# Mutating a nanobody against ribosomal protein bL27

The target is the bacterial large ribosomal subunit protein bL27.

Target sequence: MLLQLQIQLFASKKGAGSTRNGRDSHSKRLGAKLSDGQFAKAGAIIYRQRGTKIHPGFNVGRGGDDTLFAKMSGIIKFEKKHGRKKVSVYLQ

Starting nanobody, numbered sequentially along the chain: QVQLQESGGGLVQPGGSLRLSCAASGRISSIDASSWFRQAPGKEREFVAVANFEDGRTFYADSVQGRFTVSRDDAKNTVYLQMNSLKPEDTAVYYCAIVLRPSPGRYYMYWGQGTQVTVSA

Co-folded model of the target and the binder:
């Protein structure tokens, strides 16, 4: 179990090594957790927010704390449509 | 090839429980994630639950939160949807989806055939 968690973190290591952990700790808890064009596995967290700054689009759900998550695996697309920002997951 | 077989549905009284199974066979690795959807007669398919088995995160539709639980038995290549405190509104065909990662950076999603759950007095 612990080794599998370490392997997961290692497999996504492109995000590792951020040097701004101190002052930005609180601001890094909110915002995009995956980028436009990235693959999201089902259940992945896409965006953390307070309130609905970004709305859930196709195959994206909203958790109890307004966190946006992938309902299905696919490619992330951040969009602005009719004045509203949203994020969708499209099947590849 | 990977094949999914769903089972565990049926007729149940309100307040009862069912456990749906979604078994994968064929050339498979461990199951990375699972999603469940359902479709009631005359309605669009709706999201029920998702579990990411690598990090342990789960999310549920508001209508099932606290009553349904997704789990996995990796030795049997099977995912489960435990449904408790069932209501007539839960009547639907339930579809499972399983995410496999056969190689780094490549994910495939496979769907089951659907299984009927009927909740009636």
């Amino acid at each position: 179990m612990l080794l599998q968690l370490q392997i997961q973190l290692f497999a996504s290591k492109k995000g590792a090594g951020s040097t701004r952990n101190g002052r930005d700790s609180h601001s890094k808890r909110l915002g995009a957790k995956l980028s436009d064009g990235q693959f999201a596995k089902a259940g992945a967290i896409i965006y953390r927010q307070r309130g609905t700054k970004i709305h859930p689009g196709f195959n994206v759900g909203r958790g109890g704390d307004d966190t946006l998550f992938a309902k299905m695996s696919g490619i992330i697309k951040f969009e602005k449509k009719h004045g509203r920002k949203k994020v969708s997951v499209y099947l590849q | 090839q990977v094949q999914l077989q769903e089972s565990g549905g049926g007729l149940v009284q309100p307040g009862g429980s069912l456990r749906l199974s979604c078994a994968a066979s064929g050339r498979i690795s461990s199951i990375d994630a699972s999603s469940w959807f359902r479709q009631a007669p005359g309605k669009e398919r709706e999201f029920v639950a998702v579990a990411n088995f690598e990090d342990g995160r789960t999310f549920y539709a508001d209508s099932v939160q606290g009553r349904f639980t997704v789990s996995r038995d990796d030795a049997k290549n099977t995912v489960y949807l435990q449904m408790n405190s069932l209501k007539p509104e839960d009547t639907a065909v339930y579809y499972c989806a399983i995410v496999l990662r056969p190689s780094p950076g490549r994910y495939y999603m496979y769907w089951g055939q659907g299984t009927q759950v009927t909740v009636s007095a």

Every structure and every change in binding here comes from computation rather than measurement.

## Trial 1: phenylalanine 59 to leucine

The binder's Phe59, in CDR2, rests against the target's Phe69. Does leucine here strengthen binding?

No, predicted binding gets much weaker, and the starting design remains the current lead. The variant has no reliable placement on the target. Leucine is still hydrophobic, but it probably cannot replace the broad contact between two aromatic rings.

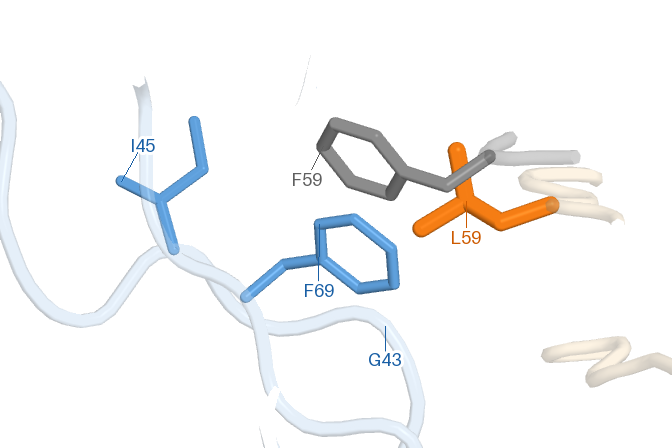
Phenylalanine 59 to leucine, with the old side chain gray, the new one orange, and target residues Gly43, Ile45 and Phe69 blue. Throughout, dashed lines are the polar contacts of just the one model drawn; the text follows the consensus of the predictions, so the two can differ.

## Trial 2: valine 50 to aspartate

The binder's Val50, also in CDR2, sits against target residues Ala42, Gly43 and Phe69. If it becomes aspartate, which way does binding move?

Downward, and steeply, in the prediction. No convincing complex forms. The likely trouble is that a carboxylate must shed its water to enter this nonpolar patch and gets little in return.

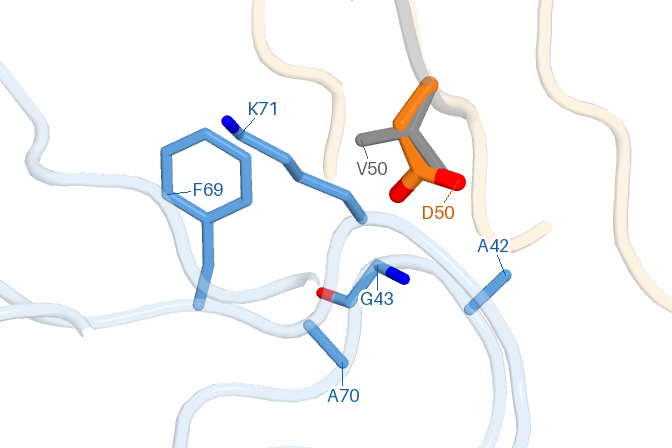
Valine 50 to aspartate, overlaid on the earlier pose, near target residues Ala42, Gly43 and Phe69.

## Trial 3: valine 50 to glycine and arginine 57 to tyrosine

The binder's Val50 now changes together with its CDR2 neighbour Arg57, which touches the target's Ile45 and lies near the like-charged target Arg48. Is the glycine and tyrosine pair a gain, a loss or neutral?

A large predicted loss, with no dependable pose. Glycine may leave a hollow beside the target's Phe69, and tyrosine may fit poorly, but this trial cannot separate the two effects.

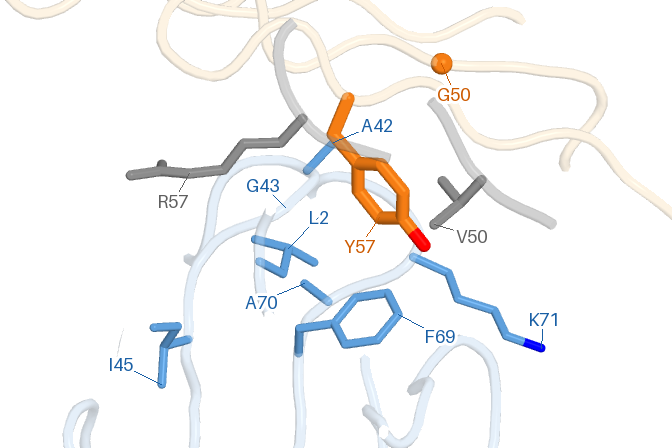
Valine 50 to glycine and arginine 57 to tyrosine, with target residues Ala42, Gly43, Ile45 and Phe69.

## Trial 4: valine 50 to isoleucine

Isoleucine adds just one carbon where the binder's Val50 meets target Ala42, Gly43 and Phe69. Does it enhance binding?

No, it sharply reduces computed binding, and the binder's placement becomes uncertain. Both side chains are branched and nonpolar, so the result suggests a space with no room to spare.

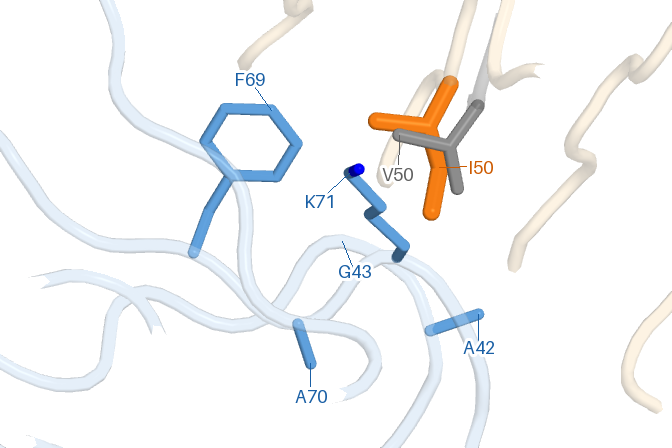
Valine 50 to isoleucine beside target residues Ala42, Gly43 and Phe69.

## Trial 5: asparagine 52 to methionine

The binder's Asn52, in CDR2, lies against Gly43 in a target loop. Does methionine strengthen the interaction?

No, modelled binding is far weaker, and no trustworthy pose emerges. A glycine offers mostly backbone, which plausibly suits a short polar amide better than a long nonpolar chain.

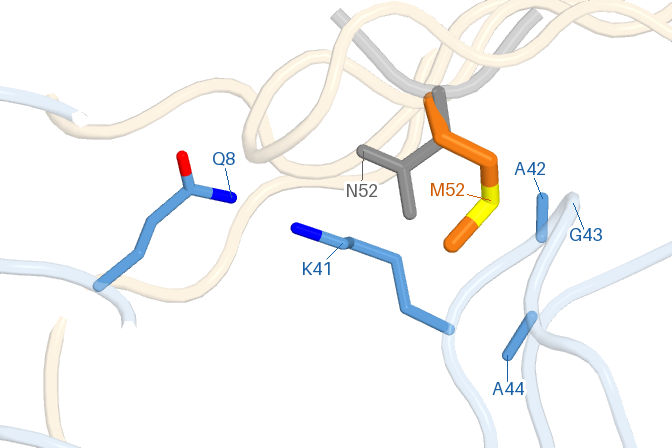
Asparagine 52 to methionine, overlaid on the earlier pose, near target residues Lys41, Ala42 and Gly43.

## Trial 6: valine 50 to threonine

Suppose the binder's Val50 keeps its shape against target Ala42, Gly43 and Phe69 but trades a methyl for a hydroxyl. Where does binding go with threonine?

Far downward, the prediction says, leaving no clear binding arrangement. With size nearly unchanged, the likely cost is burying a polar group without a partner.

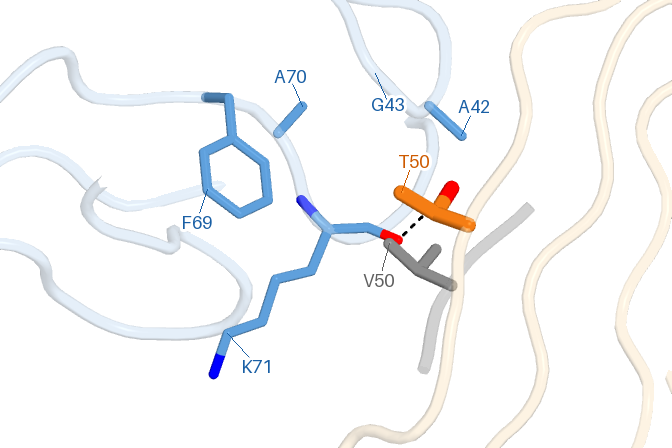
Valine 50 to threonine, facing target residues Ala42, Gly43 and Phe69.

## Trial 7: valine 50 to serine

Serine is smaller and more polar than the binder's Val50, which covers target Ala42, Gly43 and Phe69. Should we call this mutation a gain, a loss or neutral?

A loss, predicted to be large, and the complex cannot be modelled with confidence. Serine probably both underfills the space and mismatches its nonpolar lining.

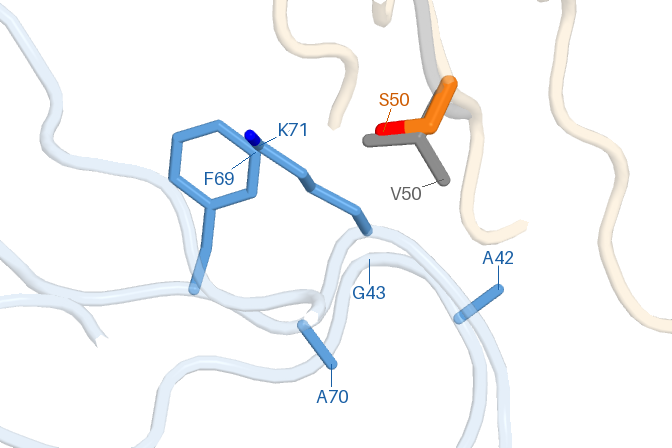
Valine 50 to serine, overlaid on the earlier pose, with target residues Ala42, Gly43 and Phe69.

## Trial 8: glutamate 54 to histidine

The binder's Glu54, in CDR2, forms a salt bridge with the target's Lys41. Does the histidine variant enhance binding?

No, it reduces predicted binding, so the starting design is still the current lead. His54 only grazes the lysine. Being mostly uncharged, histidine presumably cannot supply the attraction that the carboxylate provides.

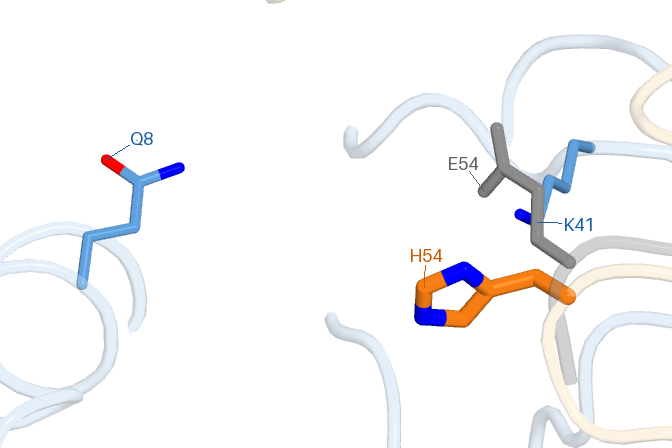
Glutamate 54 to histidine, with target residues Gln8 and Lys41.

## Trial 9: valine 99 to leucine

In CDR3, the binder's Val99 leans on the target's Lys41. Does leucine strengthen binding?

Yes, predicted binding strengthens, and this variant becomes the current lead. Leu99 keeps the lysine contact and also reaches the target's Phe39. The pose shifts, letting the binder's Tyr107 hydrogen-bond to Lys41, although it also brings the binder's Arg101 near that like charge. The longer nonpolar reach and the added bond probably outweigh the repulsion.

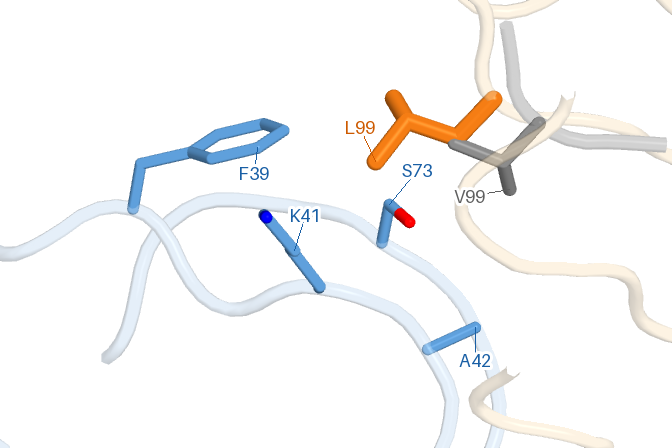
Valine 99 to leucine among target residues Phe39, Lys41, Ala42 and Ser73.

## Trial 10: serine 35 to tyrosine

The binder's Ser35, in CDR1, hydrogen-bonds to the backbone of the target's Lys71. If the current lead acquires tyrosine here, which direction does binding take?

Downward by a wide margin, as computed, with no credible pose. Tyrosine retains a hydroxyl but carries it beyond a bulky ring, probably too far out for so close an approach to the backbone.

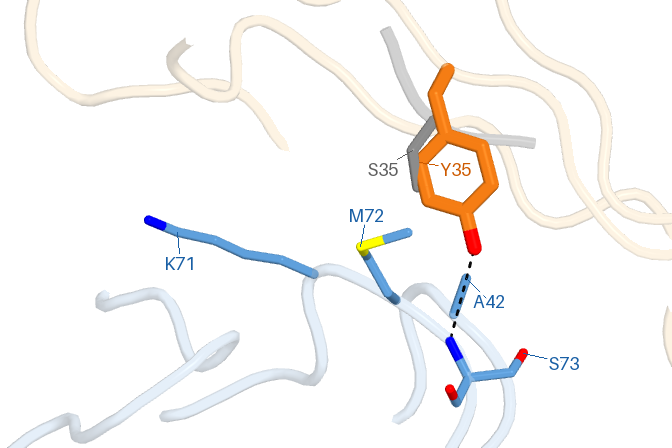
Serine 35 to tyrosine near target residues Lys71, Met72 and Ser73.

## Trial 11: leucine 99 to isoleucine

The binder's Leu99 contacts target Phe39 and Lys41. Is its isomer, isoleucine, a gain, a loss or neutral?

A predicted loss, so leucine stays. Ile99 misses Phe39 and merely brushes target Lys41, Ala42 and Ser73. As the pose shifts, the binder's Ala33 moves from Ala42 to Lys41, its Asn52 loses a hydrogen bond to the Ala42 backbone, and its Arg101 leaves Lys41. Since volume is unchanged, the position of the branch seems to be what matters.

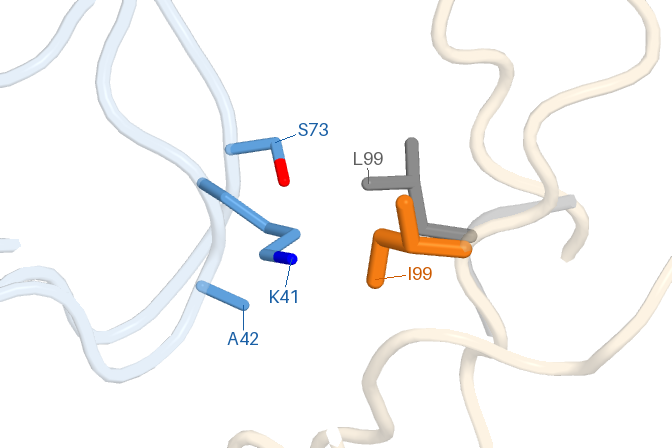
Leucine 99 to isoleucine, with the old binder overlaid on the new pose, near target Lys41, Ala42 and Ser73.

## Trial 12: asparagine 52 to leucine

In the current lead, Asn52 touches the target's Gly43 and hydrogen-bonds to the backbone of target Ala42. Does the similarly sized leucine enhance binding?

No, expected binding falls greatly, and no well-defined complex results. Like methionine, leucine has no side-chain group able to make that bond, which points to a need for the polar amide.

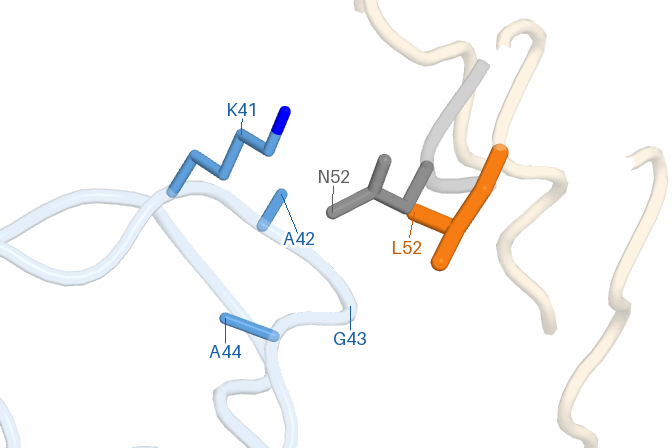
Asparagine 52 to leucine beside target residues Lys41, Ala42 and Gly43.

## Trial 13: aspartate 55 to glutamate

The binder's Asp55, in CDR2, has no lasting contact with the target. Does lengthening it to glutamate strengthen binding?

Yes, modelled binding strengthens, and Glu55 joins Leu99 in the current lead. The glutamate makes no consistent contact either, so the contacts do not explain the gain.

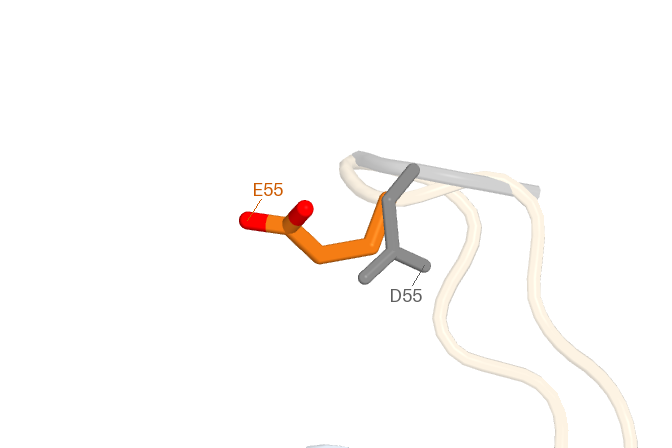
Aspartate 55 to glutamate, with the old binder overlaid on the new pose and no target residue close enough to draw.

## Trial 14: serine 35 to tryptophan

Imagine tryptophan in place of the binder's Ser35, which bonds to the backbone of target Lys71. Which way does binding move?

Sharply downward in the prediction, with no reliable placement. As with tyrosine, a large ring probably both removes the hydrogen bond and holds the two surfaces apart.

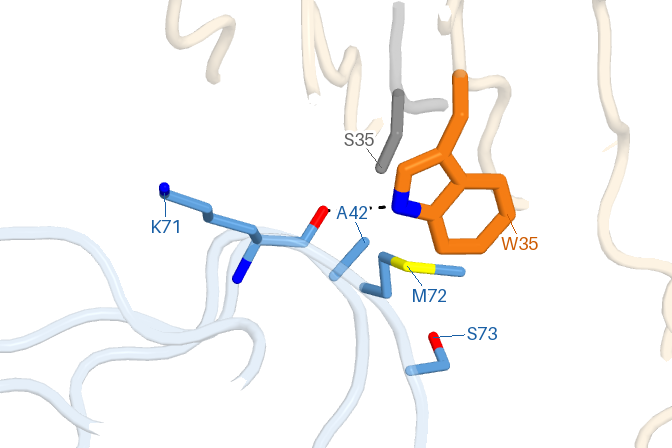
Serine 35 to tryptophan near target residues Lys71, Met72 and Ser73.

## Trial 15: glutamate 54 to aspartate and methionine 109 to glutamate

The binder's Glu54 pairs with target Lys41, while its Met109, in CDR3, lies against target Met72 and Leu91. Are aspartate at 54 and glutamate at 109 together a gain, a loss or neutral?

A predicted gain, and both enter the current lead. The pose shifts, Asp54 preserves the salt bridge, and Glu109 hydrogen-bonds to the backbone and side chain of the target's Ser73. Those bonds may more than repay the lost nonpolar contact, but neither mutation is tested alone, so neither can take the credit.

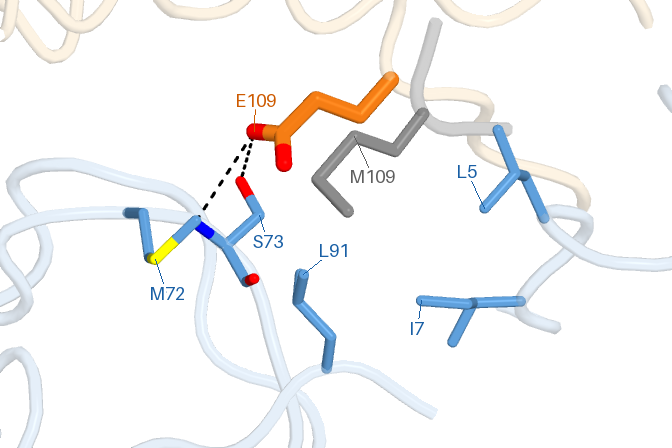
Methionine 109 to glutamate, with target residues Met72, Ser73 and Leu91.

## Trial 16: tyrosine 108 to arginine

The binder's Tyr108, in CDR3, only skims the target's Met1. Does arginine enhance binding?

No, computed binding is essentially unaltered, and tyrosine stays. Arg108 finds no regular partner, although the binder's Glu109 settles against target Ser73. Position 108 appears to contribute little with either side chain.

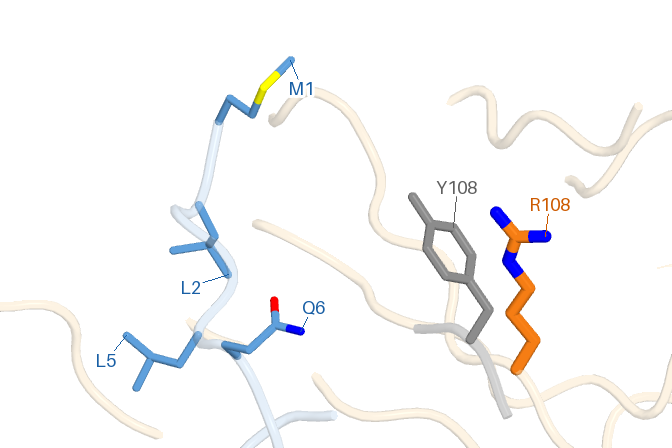
Tyrosine 108 to arginine near target residues Met1, Leu2, Leu5 and Gln6.

## Trial 17: proline 102 to leucine

The binder's Pro102, in CDR3, has no persistent hold on the target. If it becomes leucine, where does binding go?

Probably nowhere: the prediction is about flat, and proline is kept. Leu102 also stays clear. Elsewhere, binder residues Tyr108, Glu109 and Gln113 gain packing against target Gln6, Ser73 and Met1 respectively, while the binder's Tyr107 loses target Phe39. These changes may cancel or simply be minor.

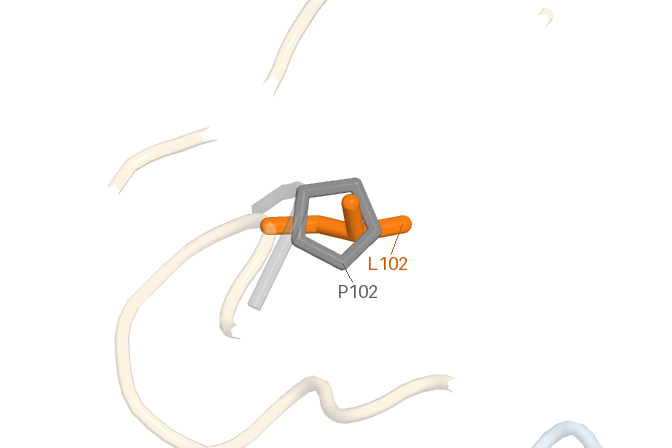
Proline 102 to leucine, with no target residue near enough to show.

## Trial 18: glycine 56 to arginine

The binder's Gly56, in CDR2, makes no sustained target contact. Does a large, charged arginine strengthen binding?

No, predicted binding stays about the same, and the current lead is unchanged. Arg56 does not engage the target and presumably points into solvent.

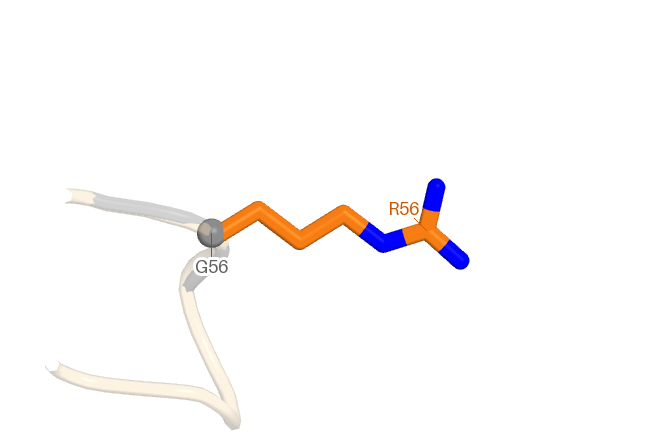
Glycine 56 to arginine, with the old binder overlaid on the new pose and no target residue within drawing range.

## Trial 19: serine 34 to alanine

The binder's Ser34, in CDR1, adjoins its Ser35 but has no stable target contact of its own. Is alanine a gain, a loss or neutral?

Neutral, as modelled, so serine is retained. Ala34 likewise stays off the target, suggesting that this hydroxyl matters little to the interface.

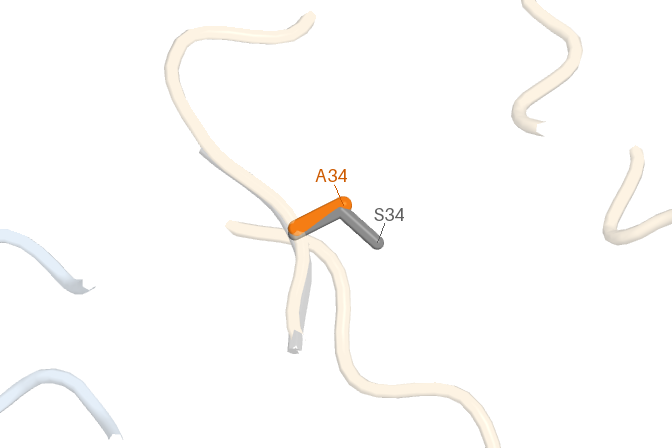
Serine 34 to alanine, with no target residue close enough to appear.

## What this target wants from a binder

The best design overall carries valine 99 to leucine, aspartate 55 to glutamate, glutamate 54 to aspartate and methionine 109 to glutamate. It is predicted to bind far better than the starting nanobody, through a confidently modelled interface.

Final sequence: QVQLQESGGGLVQPGGSLRLSCAASGRISSIDASSWFRQAPGKEREFVAVANFDEGRTFYADSVQGRFTVSRDDAKNTVYLQMNSLKPEDTAVYYCAILLRPSPGRYYEYWGQGTQVTVSA

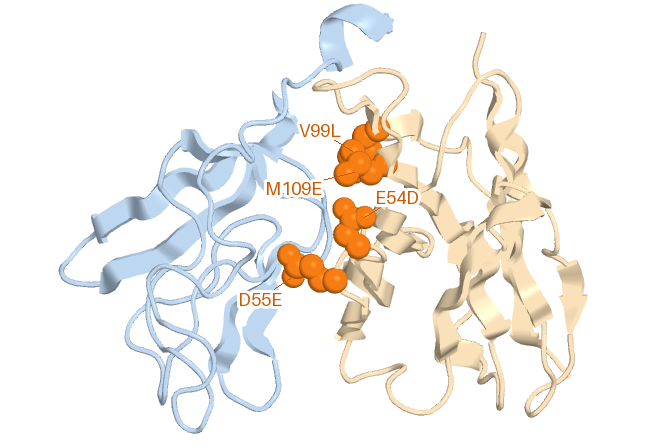
The whole final complex, with the target pale blue, the binder pale orange and the side chains that differ from the start as orange spheres.

The predictions favor a closely fitted nonpolar core over the target's Ala42, Gly43 and Phe69, with valine at binder position 50 and an aromatic ring at 59. Beside it, they favor small polar residues that bond to the target's backbone: Ser35 to target Lys71, and Asn52 to target Ala42. The binder's framework residues Phe37, Phe47 and Trp111 together cover target Phe69, Lys71 and Met72, though no trial tests them.

Around the target's Lys41, the favored design combines charge with packing. The binder's Asp32 and Asp54 form salt bridges to it, Leu99 lies against it, and Tyr107 hydrogen-bonds to it while touching target Phe39. The binder's Glu109 bonds to target Ser73, but its benefit is seen only together with Asp54, and the preference for Glu55 remains unexplained.

On the binder, the predictions disfavor a larger or polar residue at 50, bulky rings at 35, nonpolar replacements at 52, leucine at 59, histidine at 54 and isoleucine at 99. The mutations tried at 34, 56, 102 and 108, where the binder has little or no contact with the target, leave expected binding about where it is.